# A minibinder against the sulfurtransferase subunit TusB

The target was sulfurtransferase complex subunit TusB from Oceanospirillales.

Target sequence: MTLHILNRSAFSSATPDDALRAAVPGDALVLVEDGVYCALDARWCASLPLDVAVYVLSEDLEARGLGARTDARVQTVTVDDFVELTATHSQSISWF

Starting minibinder: GDELEEKILKSRRKIMNRMLKVVKEKVKGKSKKQKQKVYPVLLEFFRNHVPYLKSPKSEELVEEFEKRLEEVLS

The two are predicted to dock like this:
């Protein structure tokens, strides 16, 4: 199981779309830094695979004033949860 | 400036301390291979939280995180 880490918005880069194409069933995606904007991008979120868990870092949402507006498909996590995700997945890929 | 830089550094030090505490607890009983895979991911994450703060103090904080993370994951 791979943890895909996204730090760019779909407005500023094609990289979030590349991550969606690379993710396989059982993988997870985590949105950090400017990647948190993907969680508010209806087009990007509509493309989310059903068998891939999607997370967004609450600290980065709060820093940007976005707290309550994320897509229902995206689960909010803390820094503590992010560390746990990195430790429980067999590998990680950073999409920068 | 300098006042903003100090606030950013204090915030990042708090994040560093939280991350190291959680890592220490979550890697108990993990294999060396699993621990080695966590290191680069967390280091890259921490570096990206200070990408525009170009100062000796910010570089020192990243170096401190790197060293302490190696110790926790050794």

All structures and effects described here were computed, and none was measured in an experiment.

## The interface core and its rim

The first round introduced Met19Leu + Lys37Arg into the binder, and predicted affinity was essentially unchanged. Arg37, on helix 2, gained a hydrogen bond to the backbone of target His89 and lay against Ser90, which the lysine had only grazed. On helix 1, however, Leu19 made weaker contact with target Val83 than methionine had. Gains and losses may have cancelled, and the starting design remained the reference, the best so far.

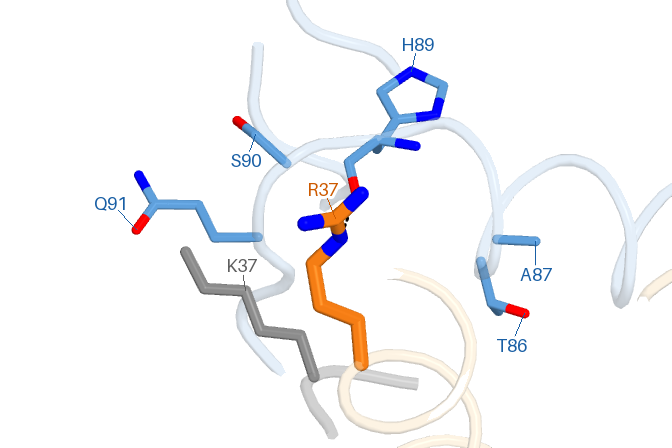
Lys37Arg near target His89 and Ser90, with the old side chain in gray, the new one in orange and target residues in blue. Throughout, dashed lines are the polar contacts of just the one model drawn; the text goes by what most predictions agree on, which may be fewer bonds.

With Arg18Phe + Lys37Tyr + Asn48Ala in round 2, the design ranked lower and was set aside. Binder Arg18 had formed a salt bridge with target Asp80, which phenylalanine cannot do, while Lys37 and Asn48 had made only glancing contacts. No reliable binding arrangement emerged, so the loss could not be traced to any one swap.

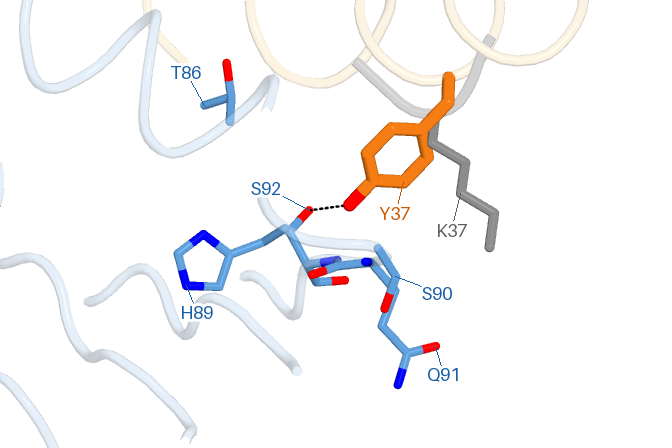
Lys37Tyr beside target His89, Ser90 and Gln91.

Round 3, Leu42Met + Phe45Trp, finished level with the reference in the prediction and was not kept. Met42 covered target Phe82, Val83 and Thr86 as leucine had, and Trp45 added target Glu33 to the old contacts with Val32, Leu57 and Phe82. The core apparently accommodated both, but helix 1 lost its bridge to target Asp80 and some packing on Val83.

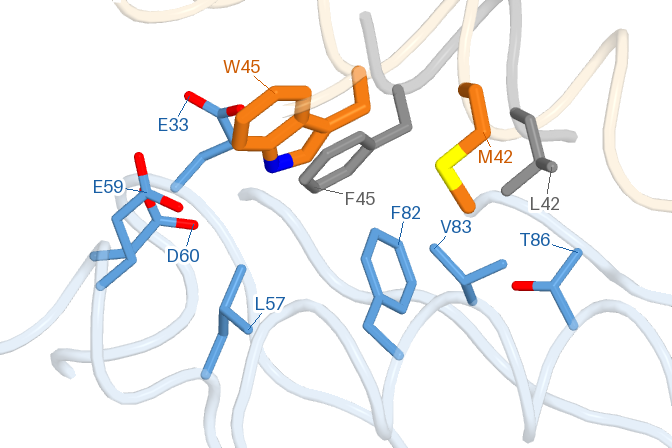
Leu42Met + Phe45Trp among target Glu33, Leu57, Phe82, Val83 and Thr86.

## Helix 1 opposite target Val79 and Asp80

The predicted effect of Ile15Leu in round 4 was positive. Isoleucine had made no lasting contact, whereas leucine packed against target Val79. Leucine branches one carbon farther from the backbone, which probably let it reach this hydrophobic neighbor. Binder His49 also gained a hydrogen bond to target Asp60, and this design became the reference.

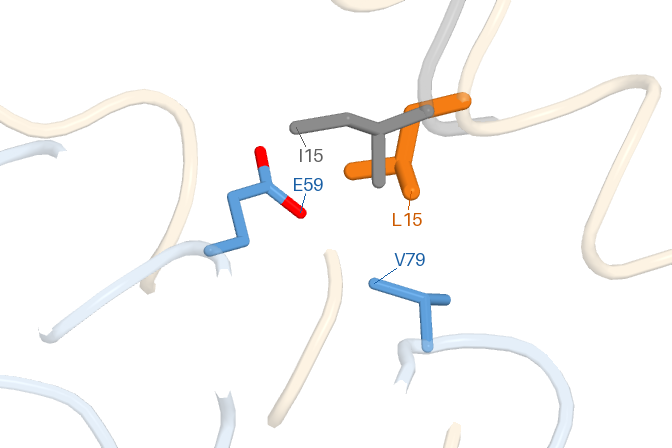
Ile15Leu near target Val79 and Glu59.

Round 5 tested Arg18Glu, and the modelled interface deteriorated. Arginine had rested on target Asp80 and paired with its charge. Glutamate gave up both interactions and put a negative charge near target Glu59. Repulsion from this acidic surface probably compounded the lost salt bridge, and the swap was dropped.

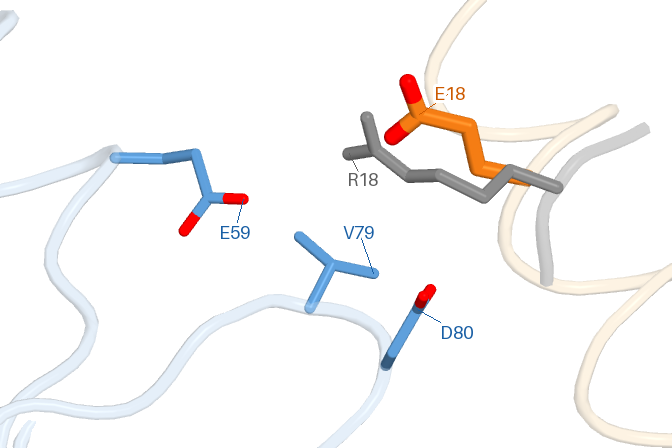
Arg18Glu facing target Glu59, Val79 and Asp80.

Arg18Thr + Lys57Glu, in round 6, came out behind in the prediction and was discarded. The short, neutral Thr18 only brushed target Asp80, while binder position 57, on helix 3, had no stable contact in either form. Losing the salt bridge with nothing in return was the likelier cause, although the swaps were not separated.

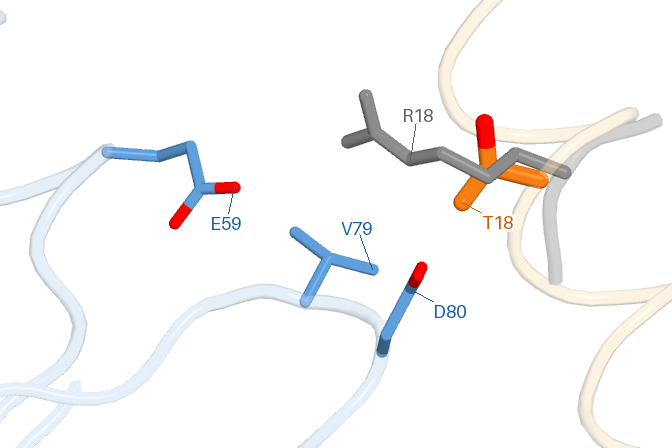
Arg18Thr beside target Glu59, Val79 and Asp80.

## The target helix from Phe82 to Ala87

Predicted affinity was higher with Gln34Thr in round 7. Glutamine had found no consistent partner, but the compact threonine settled against target Ala87. Nearby, binder Lys37 exchanged a hydrogen bond to the backbone of target Ser90 for bonds to the backbones of Ala87 and His89. Helix 2 seemed better seated at the end of the target helix, and Thr34 joined the reference.

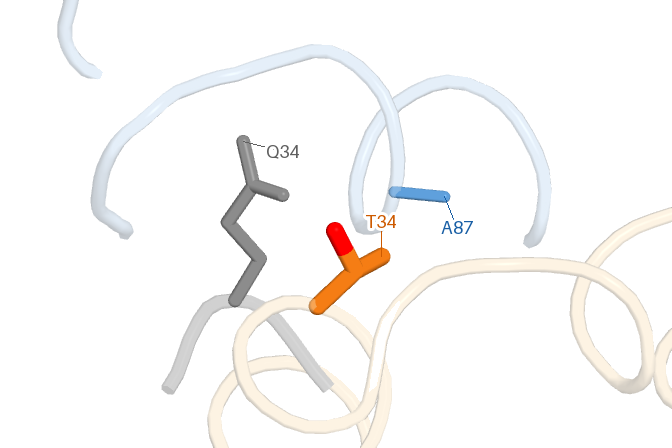
Gln34Thr next to target Ala87.

In round 8, Val23Leu ranked lower. Leucine pressed on target Val83, which valine had scarcely reached, and binder Met19 also gained packing. Yet binder Thr34, Lys37 and Val38 all lost their hold on target Ala87. The extra bulk on helix 1 may have levered helix 2 away, so a local gain came at a wider cost. Val23 stayed.

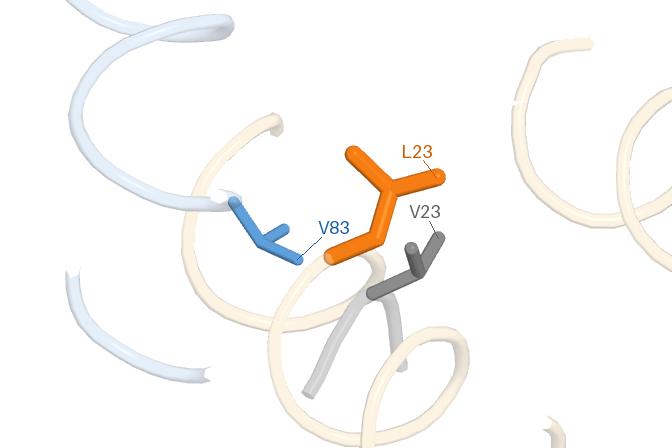
Val23Leu opposite target Val83.

Leu42Phe, in round 9, had a strongly negative predicted effect. Leucine had nestled among target Phe82, Val83 and Thr86, but with phenylalanine the complex could not be modelled with confidence. Since flexible methionine had been tolerated in round 3, a broad, rigid ring was probably the wrong shape for this site. The reference kept Leu42.

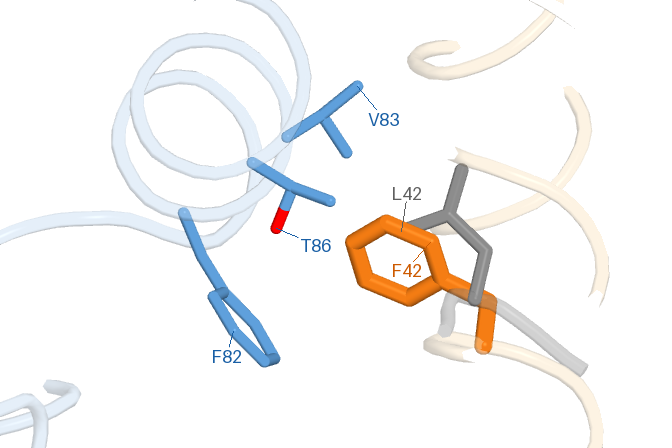
Leu42Phe against target Phe82, Val83 and Thr86.

## Target Phe96 and the acidic patch

Round 10 combined Glu44Lys + Asn48His, and the modelled interface improved. Glu44 had hydrogen-bonded to target Ser94, and Asn48 had only skimmed target Asn7 and Glu33. Now Lys44 lay along target Ser94 and Phe96, and His48 also met Phe96. Covering this aromatic residue with a long lysine chain and a histidine ring plausibly outweighed the lost hydrogen bond. The pair was carried forward, with the share of each unknown.

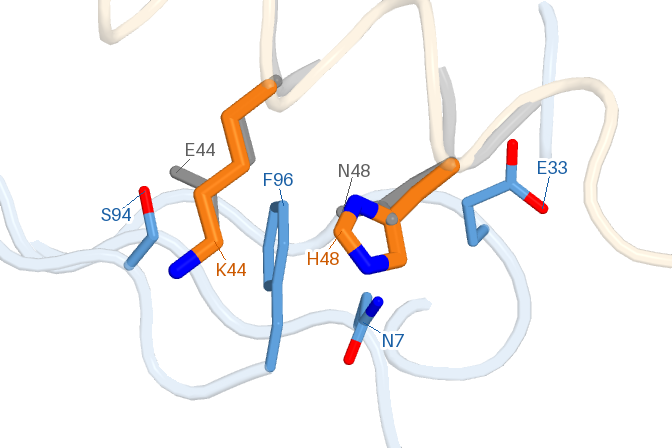
Glu44Lys + Asn48His near target Asn7, Glu33, Ser94 and Phe96.

Arg18Thr + Val22Ala + His49Arg came out ahead in the prediction in round 11. In the reference, Arg18 had bridged target Glu59 and Asp80, whereas Thr18 kept only the packing on Val79. Ala22 preserved valine's contacts with target Asp80 and Val83. Arg49 replaced histidine's hydrogen bonds to target Glu33 and Asp60 with salt bridges to Glu59 and Asp60, still resting on Glu33.

These new bridges may explain why losing Arg18 was affordable here but not in round 6, though no swap was isolated. All three entered the reference, even with binder Glu25 now close to the like-charged target Asp80.

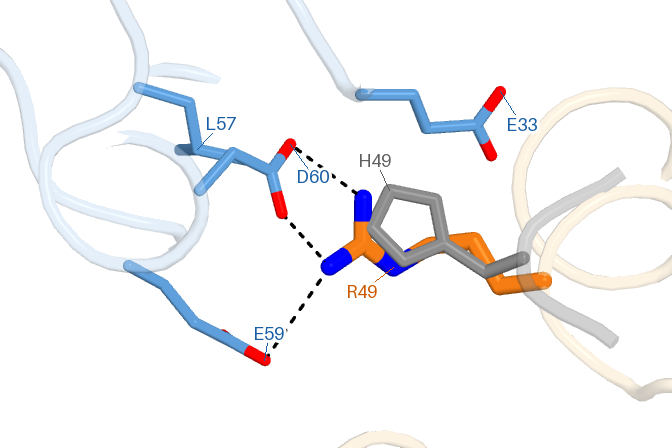
His49Arg among target Glu33, Leu57, Glu59 and Asp60.

## Flanking positions on helices 1 and 2

Glu3Ala made no appreciable difference to predicted affinity in round 12. Neither side chain, near the start of helix 1, engaged the target, so there was apparently little to gain or lose. The swap was not adopted.

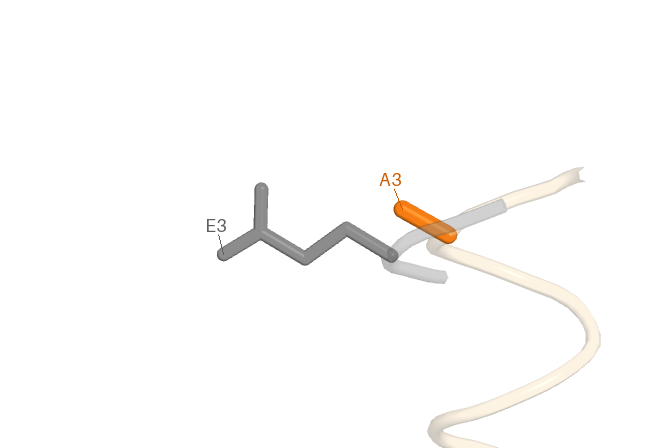
Glu3Ala, with no target residue close enough to be drawn.

For Ser11Glu + Lys37Val + Val41Thr in round 13, the predicted effect was neutral, and the reference stood. Binder position 11 remained out of contact. Val37 still touched target Ser90 and Gln91 but could not make lysine's hydrogen bonds to the backbones of Thr86, Ala87 and His89. Thr41 kept valine's packing on target Thr86 and Ser92 and added a hydrogen bond to Ser92. That bond, and a new one from binder Lys26 to the backbone of target Asp80, may have offset the loss.

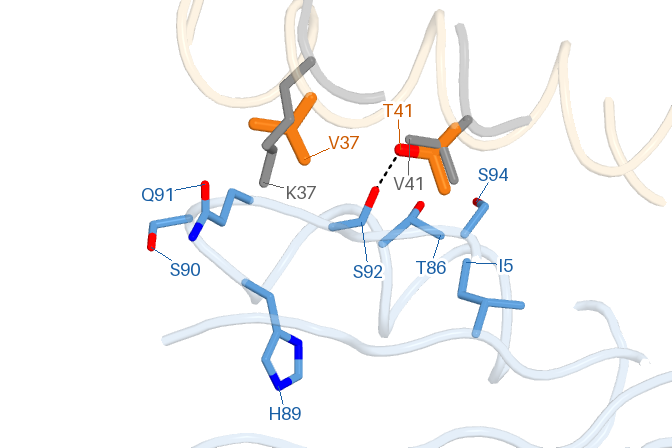
Lys37Val + Val41Thr along target Thr86, His89, Ser90, Gln91 and Ser92.

Predicted affinity was lower with Met19Ser in round 14, and methionine was retained. Both side chains made only marginal contact with target Val79 and Val83, so direct contacts explained little. Binder Lys37 and Leu42 did lose their interactions with target Thr86, hinting that a sizeable hydrophobic residue at 19 helped support the binder's helices.

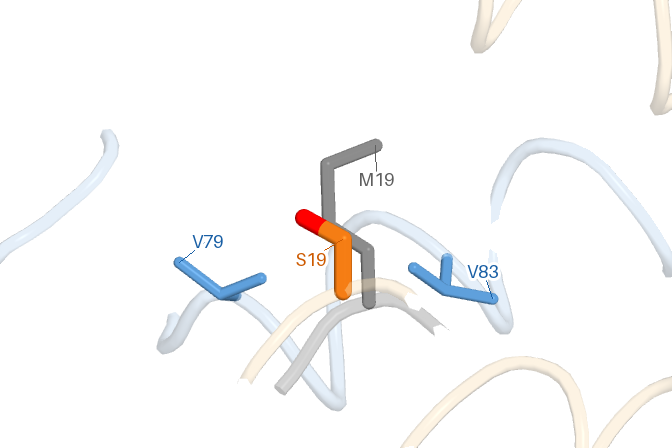
Met19Ser near target Val79 and Val83.

Round 15 paired Met19Leu + Val23Ala and ranked alongside the reference without replacing it. Leu19 made firmer contact with target Val79, Ala23 remained as marginal to target Val83 as valine had been, and binder Leu42 lost touch with target Thr86. In contrast to the serine at 19 and leucine at 23 tried earlier, this combination was tolerated, perhaps because 19 stayed hydrophobic and 23 stayed small.

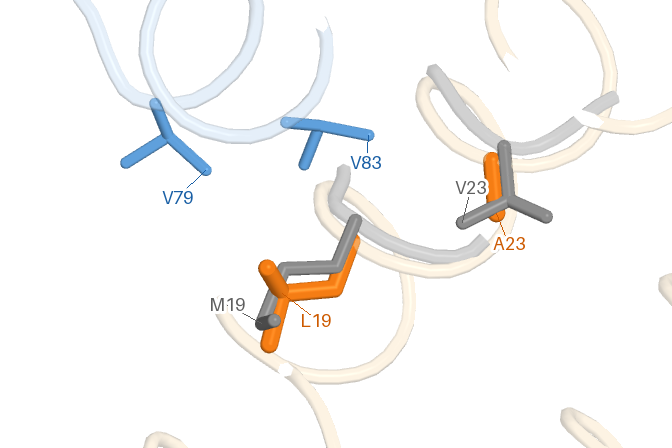
Met19Leu + Val23Ala facing target Val79 and Val83.

With Lys26Arg in round 16, the modelled interface neither improved nor deteriorated appreciably. Arginine kept lysine's packing and salt bridge with target Glu84, and added packing on Asp80 and a bridge to Asp81. Solvent-exposed charge pairs often yield little net energy, which may be why the extra contacts brought no gain. Lys26 remained.

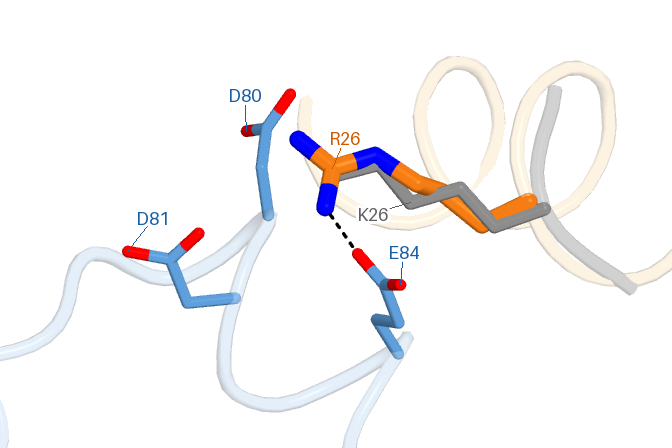
Lys26Arg beside target Asp80, Asp81 and Glu84.

## What the TusB surface asks of a binder

The best design was the reference from round 11, which ranked far higher than the start and had a confidently predicted interface. It carried Ile15Leu + Arg18Thr + Val22Ala + Gln34Thr + Glu44Lys + Asn48His + His49Arg.

Final minibinder: GDELEEKILKSRRKLMNTMLKAVKEKVKGKSKKTKQKVYPVLLKFFRHRVPYLKSPKSEELVEEFEKRLEEVLS

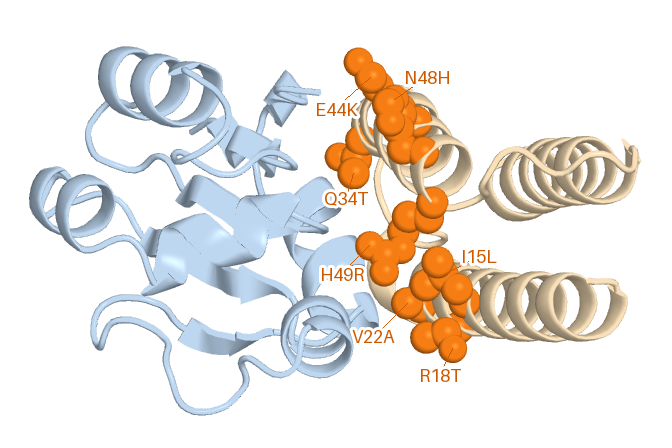
The final complex, with the target in pale blue, the binder in pale orange and side chains that differ from the start as orange spheres.

The predictions favored a hydrophobic core built on binder Leu42, against target Phe82, Val83 and Thr86, and an aromatic residue at 45, against target Val32 and Phe82. Binder Val38 and Val41 bordered this core. Leucine at 15 reaching target Val79 and threonine at 34 meeting target Ala87 each helped individually, while Lys44 and His48 helped as a pair over target Phe96.

Around the core, the favored design met acidic residues with positive charge: binder Arg49 at target Glu59 and Asp60, and Lys26 at target Glu84. Binder Lys37 bonded to the target backbone at the rim, though it was replaceable alongside other swaps. Small residues at 18 and 22 were favored in combination with Arg49.

The predictions argued against an acid at binder position 18, or removing its arginine without compensation, and against serine at 19, added bulk at 23 and, most strongly, phenylalanine at 42.